# Fitting a nanobody to a DUF3553 protein

Exposed beta strands pose a mixed chemical problem: a binder has to cover nonpolar side chains while accommodating the polar backbone and charges beside them. This site, on a DUF3553 domain-containing protein from unclassified Acidobacteriota, set aromatic and aliphatic residues among histidines and arginines.

Target sequence: MFGYSVGDRVSQAQYGHGTITARNDHHTVIDFDEHGCRTFATRLVRLERSSTSAPSKPVRAKRRAPRRAQLA

Starting nanobody: QVQLVESGGGLVQAGGSLRLSCAASGSISSDYIMGWYRQAPGKQRELVAVISSYGSTLYADSVEGRSTISSDNAKNTVYLQLSSLKPEDTAVYYCNANRPLSPGSPPFEDYWGQGTQVTVSS

A model of the two together, with the target as the first chain:
Amino acid sequence: MFGYSVGDRVSQAQYGHGTITARNDHHTVIDFDEHGCRTFATRLVRLERSSTSAPSKPVRAKRRAPRRAQLA
Amino acid sequence: QVQLVESGGGLVQAGGSLRLSCAASGSISSDYIMGWYRQAPGKQRELVAVISSYGSTLYADSVEGRSTISSDNAKNTVYLQLSSLKPEDTAVYYCNANRPLSPGSPPFEDYWGQGTQVTVSS
Repeated sequence: MFGYSVGDRVSQAQYGHGTITARNDHHTVIDFDEHGCRTFATRLVRLERSSTSAPSKPVRAKRRAPRRAQLA
Repeated sequence: QVQLVESGGGLVQAGGSLRLSCAASGSISSDYIMGWYRQAPGKQRELVAVISSYGSTLYADSVEGRSTISSDNAKNTVYLQLSSLKPEDTAVYYCNANRPLSPGSPPFEDYWGQGTQVTVSS
């Protein structure tokens, strides 16, 4: 299967399961169940079909501390 | 190491415009994708717009036609011009820079700014 569509459930090796929310020839945007929204280059991202259902409500676990920023 | 600093948020009346800026300090490779995401109270963070170092873009449907993302690669800065603002655009806007994943590439790098508040009043 070469094409994915908005709404498809997918799995990506580092972020797990998510839903494609936007896509064009250059960018694929995925809302991951446990990691939030990420954008990938369409030509590079490696995805598999996922049999999981999207959460019926998004998990609202907000991380209070940002990832450590590397500031000069 | 990359640090992202957003600016340009604030209070604006419906129908108004704002220009958000995101300056990256440190080294960003030519294969990074930069962009803007937003999170309104009680909602998940969602895409607004992204741009590659080659200028290709993608906009969320909710802002297409009302936003323009652009970059100044010499300054490592990405801009988001928002116009025809609506109260539903009220959110914290986050800048992101990430390296596209591919087999055999270095560990994924994913950087987020601290966010800048945009508040659109009626």

All structures and effects on binding were computed, not measured. Each mutant was compared with its parent, the best nanobody up to that point. Numbering is sequential along each chain and follows no antibody scheme.

## Isoleucine 51 to threonine, threonine 57 to tyrosine, leucine 58 to tryptophan

In the binder's CDR2, Ile51 grazed target His27, Thr57 made a backbone hydrogen bond to target Asn24, and Leu58 lay across target Ala22, Arg23, Asn24, His27 and Val29. Predicted affinity was far lower. No reliable pose emerged, but two new aromatic rings may have crowded this surface.

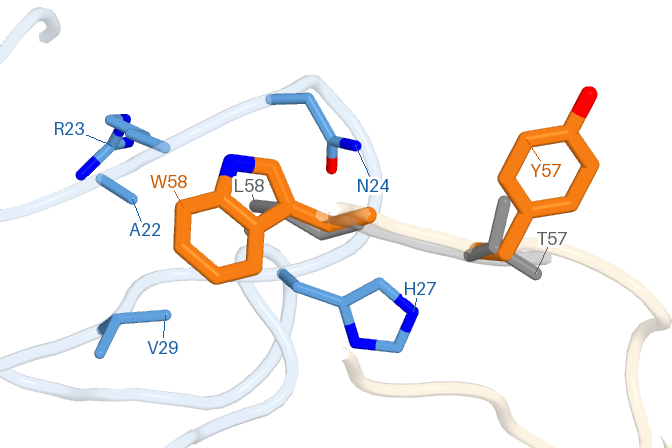
Tryptophan 58 and tyrosine 57 overlaid on the parent's pose near target Asn24 and His27, with old side chains gray, new ones orange and target residues blue. The close-ups each come from a single predicted structure, whose polar contacts are dashed; the description keeps to bonds found in a majority of the models.

## Isoleucine 51 to threonine, leucine 58 to serine, proline 103 to leucine

Binder Ile51 and Leu58 met target His27, while Pro103 in CDR3 had no lasting contact. Computed binding went down, and the placement was uncertain. Serine probably covered less of the target than leucine had.

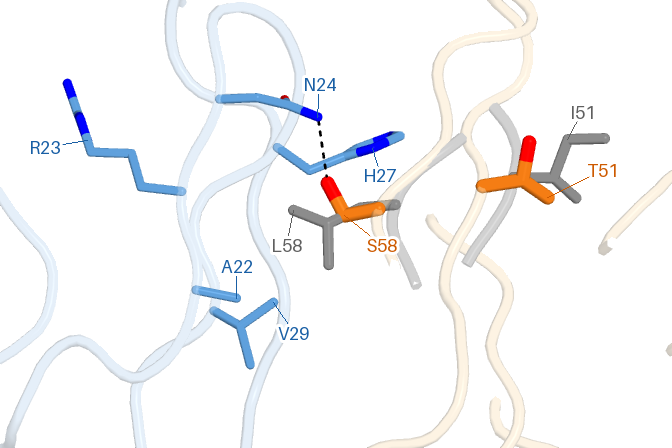
Serine 58 and threonine 51 near target Ala22, His27 and Val29.

## Leucine 58 to isoleucine, leucine 101 to isoleucine, serine 102 to asparagine

Binder Leu58 covered the patch around target Val29; in CDR3, Leu101 touched target Phe40 and Ser102 had no regular partner. The calculation disfavored this mutant and settled on no pose. Isoleucine's earlier branching may have fitted poorly at either position.

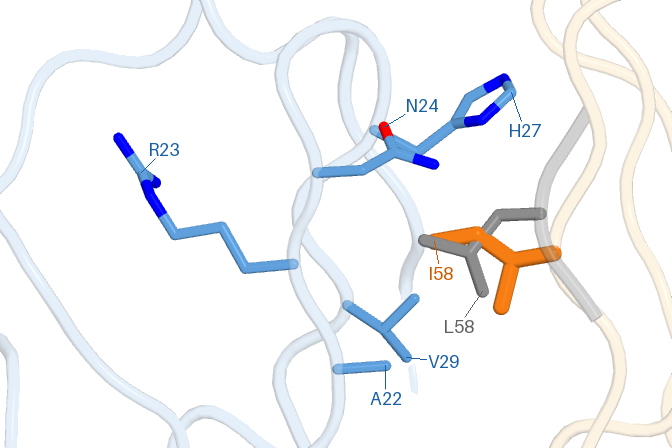
Isoleucine 58 beside target Ala22, His27 and Val29.

## Valine 50 to glycine, serine 56 to glycine, proline 100 to threonine, phenylalanine 108 to leucine

In CDR2, Val50 touched target His27 and Thr39, and Ser56 target His26 and His27. In CDR3, Pro100 rested on target Ala41 and Leu44, and Phe108 skimmed target Gln14 and Tyr15. The modelled interaction got weaker, with no clear geometry. The glycines plausibly removed packing and loosened CDR2.

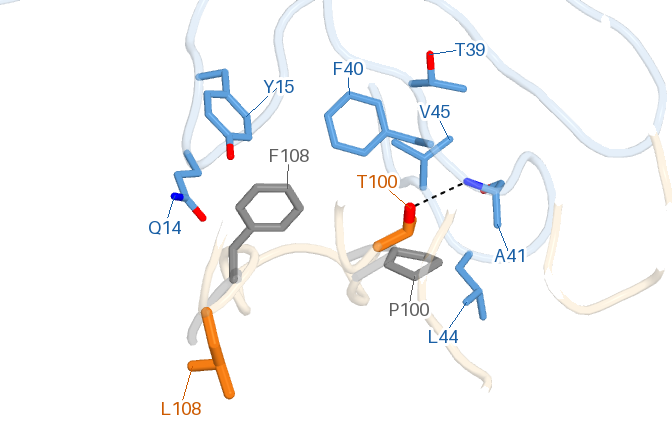
Threonine 100 and leucine 108 near target Tyr15, Phe40 and Leu44.

## Isoleucine 33 to valine, asparagine 98 to leucine, proline 100 to phenylalanine

Ile33 in CDR1 sat against target His27, Thr39, Phe40 and Ala41. In CDR3, Asn98 hydrogen-bonded to the backbone of target Thr39, and Pro100 touched target Ala41 and Leu44. Computed binding fell sharply. Leucine could not supply that hydrogen bond, though without a dependable pose the cause stayed open.

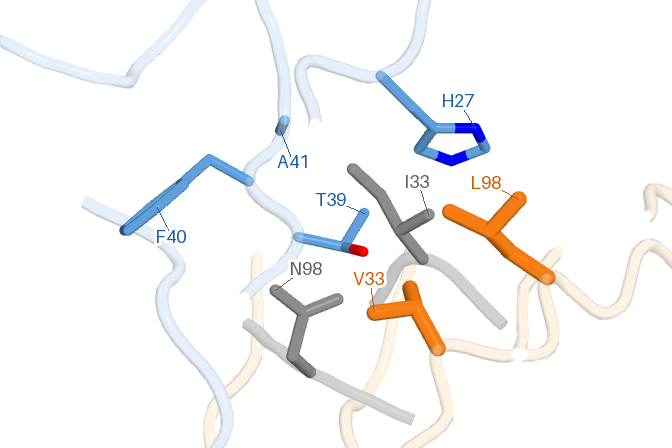
Valine 33 and leucine 98 near target Thr39 and Phe40.

## Leucine 101 to phenylalanine, aspartate 110 to lysine

In CDR3, Leu101 contacted target Phe40, and Asp110 formed a salt bridge with target Arg38. The pair was expected to hurt badly. The complex was poorly defined, but lysine presumably turned attraction into repulsion.

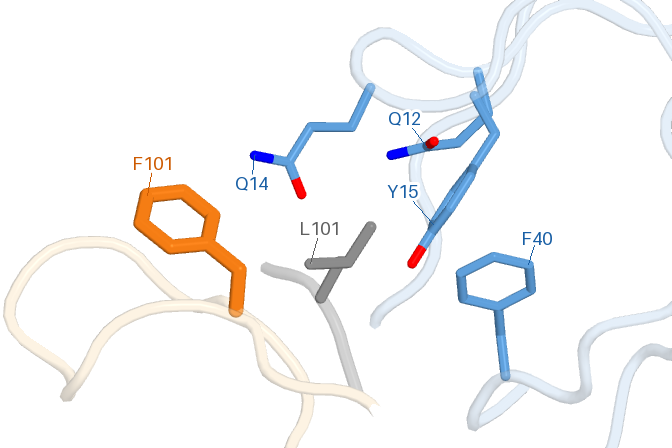
Phenylalanine 101 overlaid on the parent's pose near target Tyr15 and Phe40.

## Phenylalanine 108 to tryptophan, glutamate 109 to leucine

Binder Phe108 only brushed target Gln14 and Tyr15, and its neighbor Glu109 made no consistent contact. Predicted affinity was higher, and this mutant became the parent. In a shifted pose, Trp108 covered target Phe40, Leu44 and Val45 and made a backbone hydrogen bond to target Gln14, while binder Tyr54 bonded to target Arg43. Since Leu109 found no partner, burial of the indole was the likelier cause.

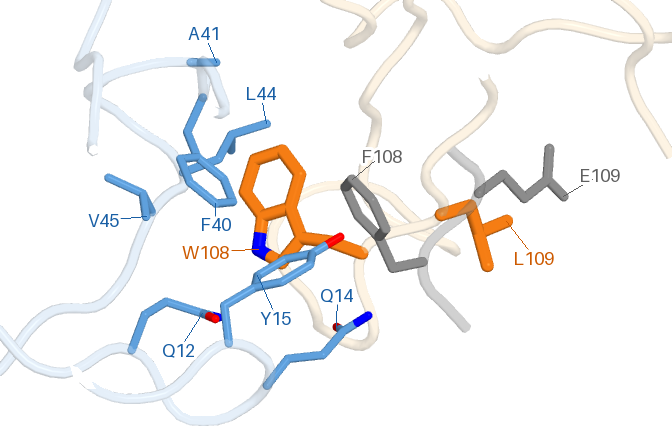
Tryptophan 108 and leucine 109 with target Gln14, Phe40, Leu44 and Val45.

## Leucine 58 to asparagine, asparagine 98 to threonine, aspartate 110 to glutamine

Binder Leu58 now touched target Ala22, His27 and Val29; binder Asn98 and Asp110 still held target Thr39 and Arg38, respectively. The calculation strongly disfavored the mutant and could not place it reliably. Packing, a hydrogen bond and a salt bridge may all have suffered.

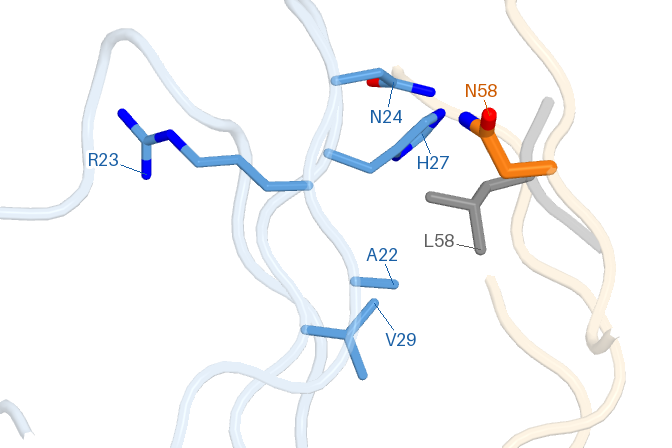
Asparagine 58 overlaid on the parent's pose near target Ala22, His27 and Val29.

## Serine 52 to alanine, threonine 57 to serine

Both CDR2 residues lightly touched target His27, and Thr57 also grazed target Asn24. Computed binding went down. Those light contacts persisted, but binder Tyr54 traded its hydrogen bond to target Arg43 for packing against target His26, possibly a poor exchange.

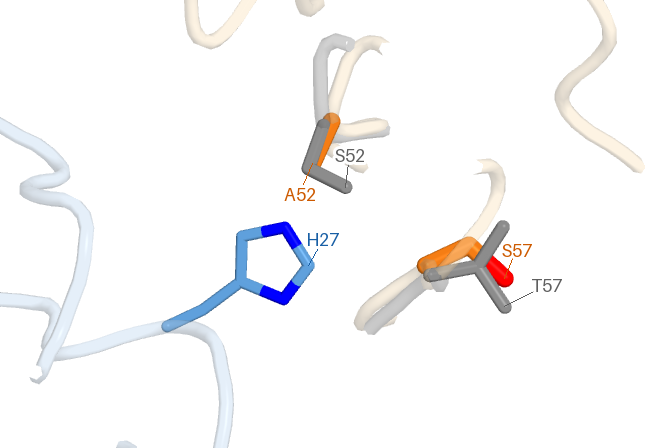
Serine 57 and alanine 52 beside target His27.

## Isoleucine 33 to aspartate, tyrosine 54 to tryptophan, threonine 57 to serine, asparagine 98 to proline

Binder Ile33 packed around target Phe40 and binder Thr57 skimmed target Asn24, while binder Tyr54 and Asn98 bonded to target Arg43 and Thr39, respectively. The modelled interaction got much weaker, leaving no trustworthy pose. A buried carboxylate and a proline constraining CDR3 were both plausible causes.

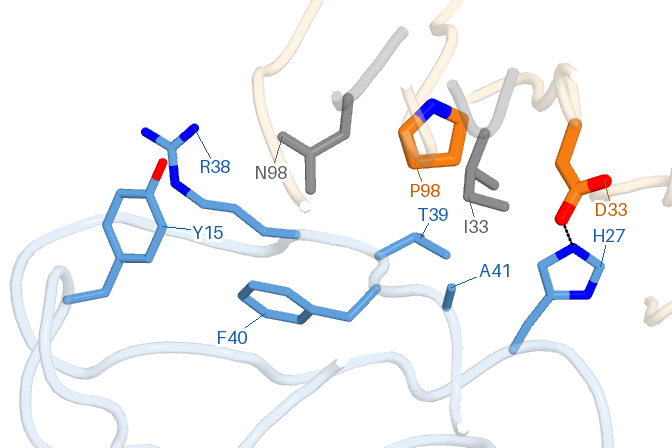
Aspartate 33 and proline 98 near target His27, Thr39 and Phe40.

## Aspartate 31 to asparagine, serine 52 to proline, leucine 58 to phenylalanine, proline 107 to leucine

Asp31 in CDR1 formed a salt bridge with target Arg43 and touched target Leu44. Binder Ser52 and Leu58 met target His27, and binder Pro107 grazed target Gln14. Predicted affinity was lower. The pose moved: binder Pro52 and Leu107 gained packing, but Asn31 disengaged, Phe58 missed target Val29, and binder Ile33 left target His27 and Thr39. Those losses apparently outweighed the gains.

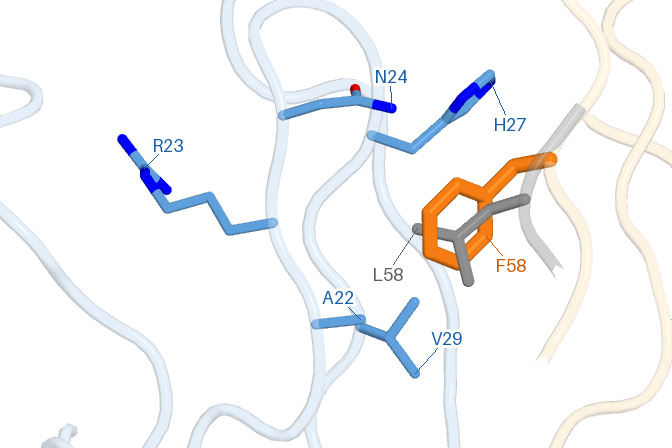
Phenylalanine 58 near target Ala22, His27 and Val29.

## Isoleucine 33 to valine, valine 50 to tyrosine, leucine 58 to glycine, asparagine 98 to valine

Binder Ile33, Val50 and Leu58 clustered around target His27, while binder Asn98 bonded to target Thr39. These edits were expected to hurt severely. No convincing pose resulted; tyrosine may have overfilled one spot as glycine emptied another.

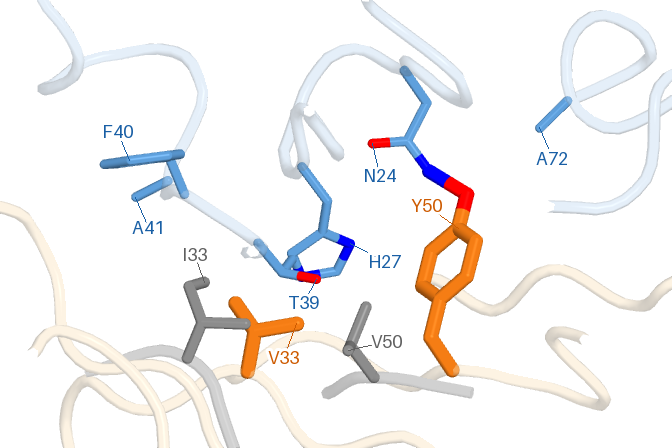
Valine 33 and tyrosine 50 near target His27 and Thr39.

## Asparagine 98 to methionine, proline 100 to phenylalanine, aspartate 110 to glutamate

These CDR3 residues engaged the target's Thr39 backbone, Leu44 and Arg38, respectively. The modelled interaction got stronger, and all three edits were kept. Met98 gave up the hydrogen bond to lie against target Tyr15 and Phe40, and Phe100 stayed on target Leu44. Glu110 retained the salt bridge and added a hydrogen bond to target Tyr15. Longer, flexible side chains probably reached that tyrosine better, though no edit was isolated.

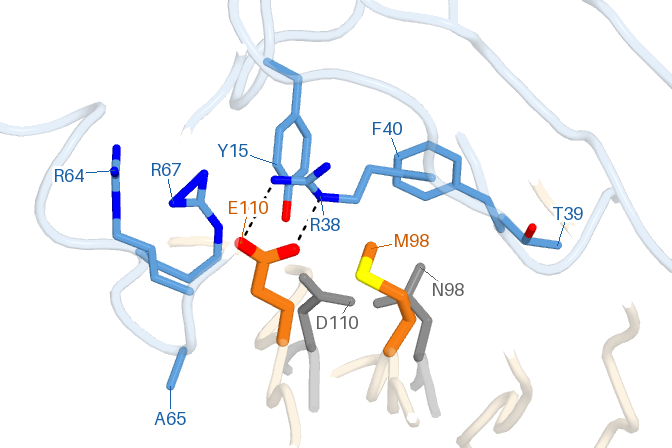
Glutamate 110 and methionine 98 with target Tyr15, Arg38 and Phe40.

## Threonine 57 to arginine, tryptophan 108 to tyrosine

Binder Thr57 brushed target Asn24 and His27, whereas binder Trp108 spanned target Gln14, Phe40, Ala41, Leu44 and Val45. Computed binding dropped steeply. Arg57 remained peripheral. Tyr108 kept the backbone bond to target Gln14 and gained a bond to the target's Val45 backbone, but packed only against target Phe40. Lost nonpolar coverage, or added positive charge, may have been responsible.

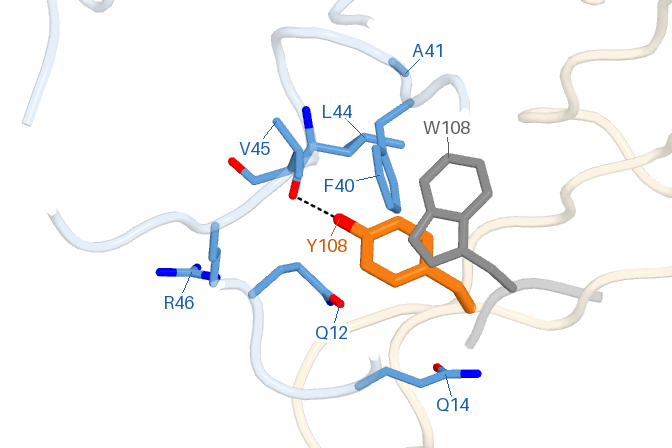
Tyrosine 108 near target Phe40, Leu44 and Val45.

## Serine 30 to arginine, serine 52 to aspartate

Ser30 in CDR1 had no stable partner, and binder Ser52 just reached target His27. The calculation favored this mutant, which became the parent. Asp52 settled against that histidine, and binder Thr57 regained its backbone bond to target Asn24. With Arg30 unengaged, a carboxylate beside the imidazole seemed the likelier explanation.

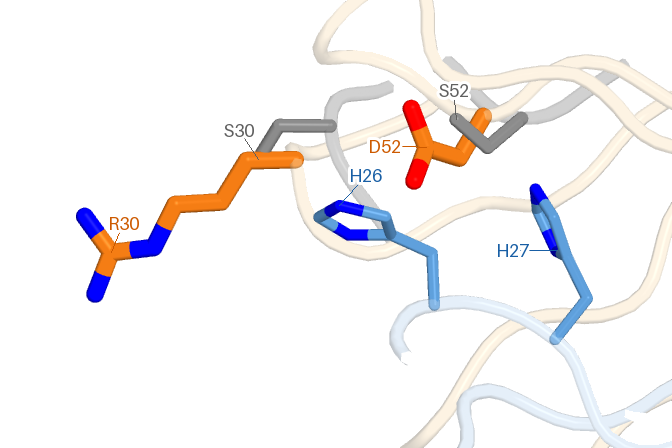
Aspartate 52 and arginine 30 with target His26 and His27.

## Isoleucine 28 to leucine, serine 29 to glycine, isoleucine 33 to valine, tryptophan 108 to phenylalanine

In CDR1, Ile28 and Ser29 lacked lasting contacts, while Ile33 touched target His27, Thr39, Phe40 and Ala41. Binder Trp108 covered target Phe40, Ala41, Leu44 and Val45. Computed binding went up, and all four edits were carried forward. Val33 kept every partner, and Phe108 lost only target Ala41. Hydrogen bonds elsewhere were both gained and lost, so the contacts offered no clear explanation.

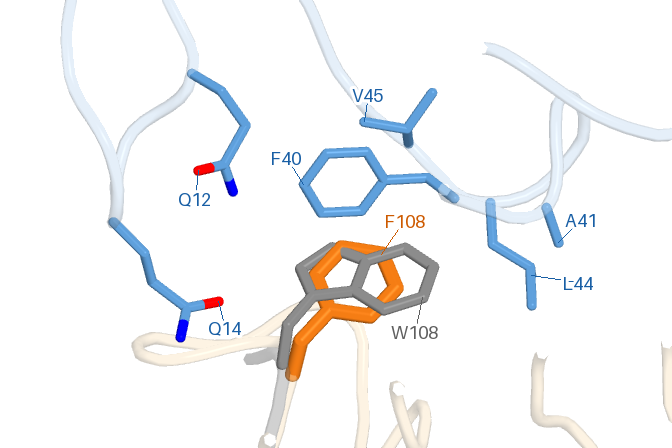
Phenylalanine 108 with target Phe40, Leu44 and Val45.

## Aspartate 31 to leucine, proline 106 to asparagine

Binder Asp31 paired with target Arg43 and touched target Leu44; Pro106 in CDR3 rested on target Gln14. Predicted affinity was much lower. Leu31 kept only the leucine contact, Asn106 left the glutamine, and in the shifted pose binder Val33 lost target Thr39 and Phe40. The salt bridge may have held CDR1 in register.

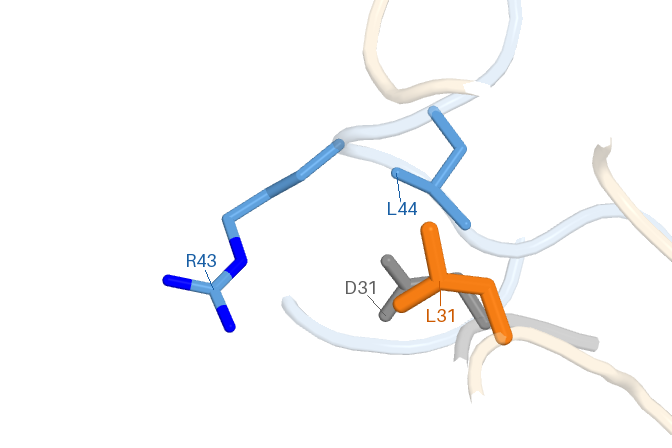
Leucine 31 beside target Arg43 and Leu44.

## Valine 33 to isoleucine, phenylalanine 100 to proline

Binder Val33 contacted target His27 and Thr39 through Ala41, and binder Phe100 touched target Leu44. Restoring the starting residues weakened the modelled interaction. Both kept those partners, leaving the cause unclear, although binder Ser56 lost its bond to target His26 and binder Pro106 left target Gln14.

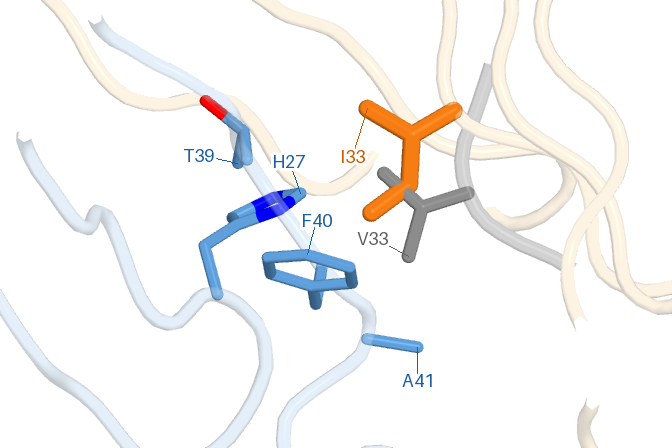
Isoleucine 33 with target His27, Thr39, Phe40 and Ala41.

## The accumulated edits and what this target wants

The best design was the mutant that introduced Leu28, Gly29 and Val33 and restored Phe108. It inherited Arg30, Asp52, Met98, Phe100, Leu109 and Glu110, and its predicted affinity was far higher than the starting nanobody's.

Final sequence: QVQLVESGGGLVQAGGSLRLSCAASGSLGRDYVMGWYRQAPGKQRELVAVIDSYGSTLYADSVEGRSTISSDNAKNTVYLQLSSLKPEDTAVYYCNAMRFLSPGSPPFLEYWGQGTQVTVSS

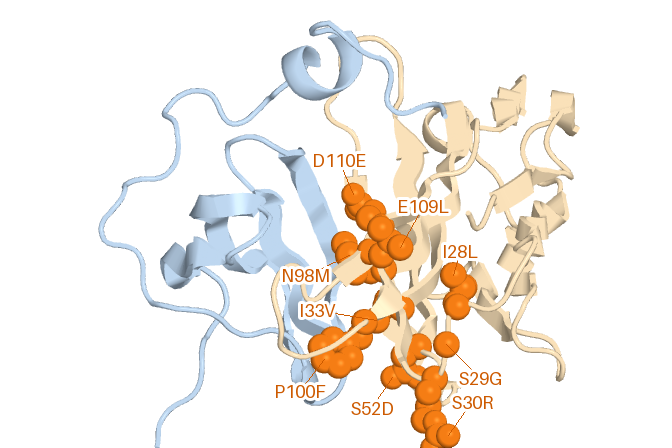
The final complex, with the target pale blue, the binder pale orange and side chains that differ from the start as orange spheres.

Edits always came in groups, so individual preferences remained inferences. The predictions favored carboxylates at binder positions 31, 52 and 110, facing target Arg43, His27 and Arg38, respectively. They also favored nonpolar coverage of the target's Phe40 and Leu44 region by binder Val33, Met98, Phe100 and phenylalanine or tryptophan at 108. Binder Val50 and Leu58 stayed against target His27, and the unedited framework Tyr37 hydrogen-bonded to target Thr39.

The calculation disfavored mutants that removed the binder's negative charge at 31 or 110, placed aspartate at 33 or tyrosine at 108, or replaced Val50 or Leu58. At binder position 98, methionine was the only replacement found in a favored mutant, suggesting that reach and flexibility mattered alongside hydrophobicity.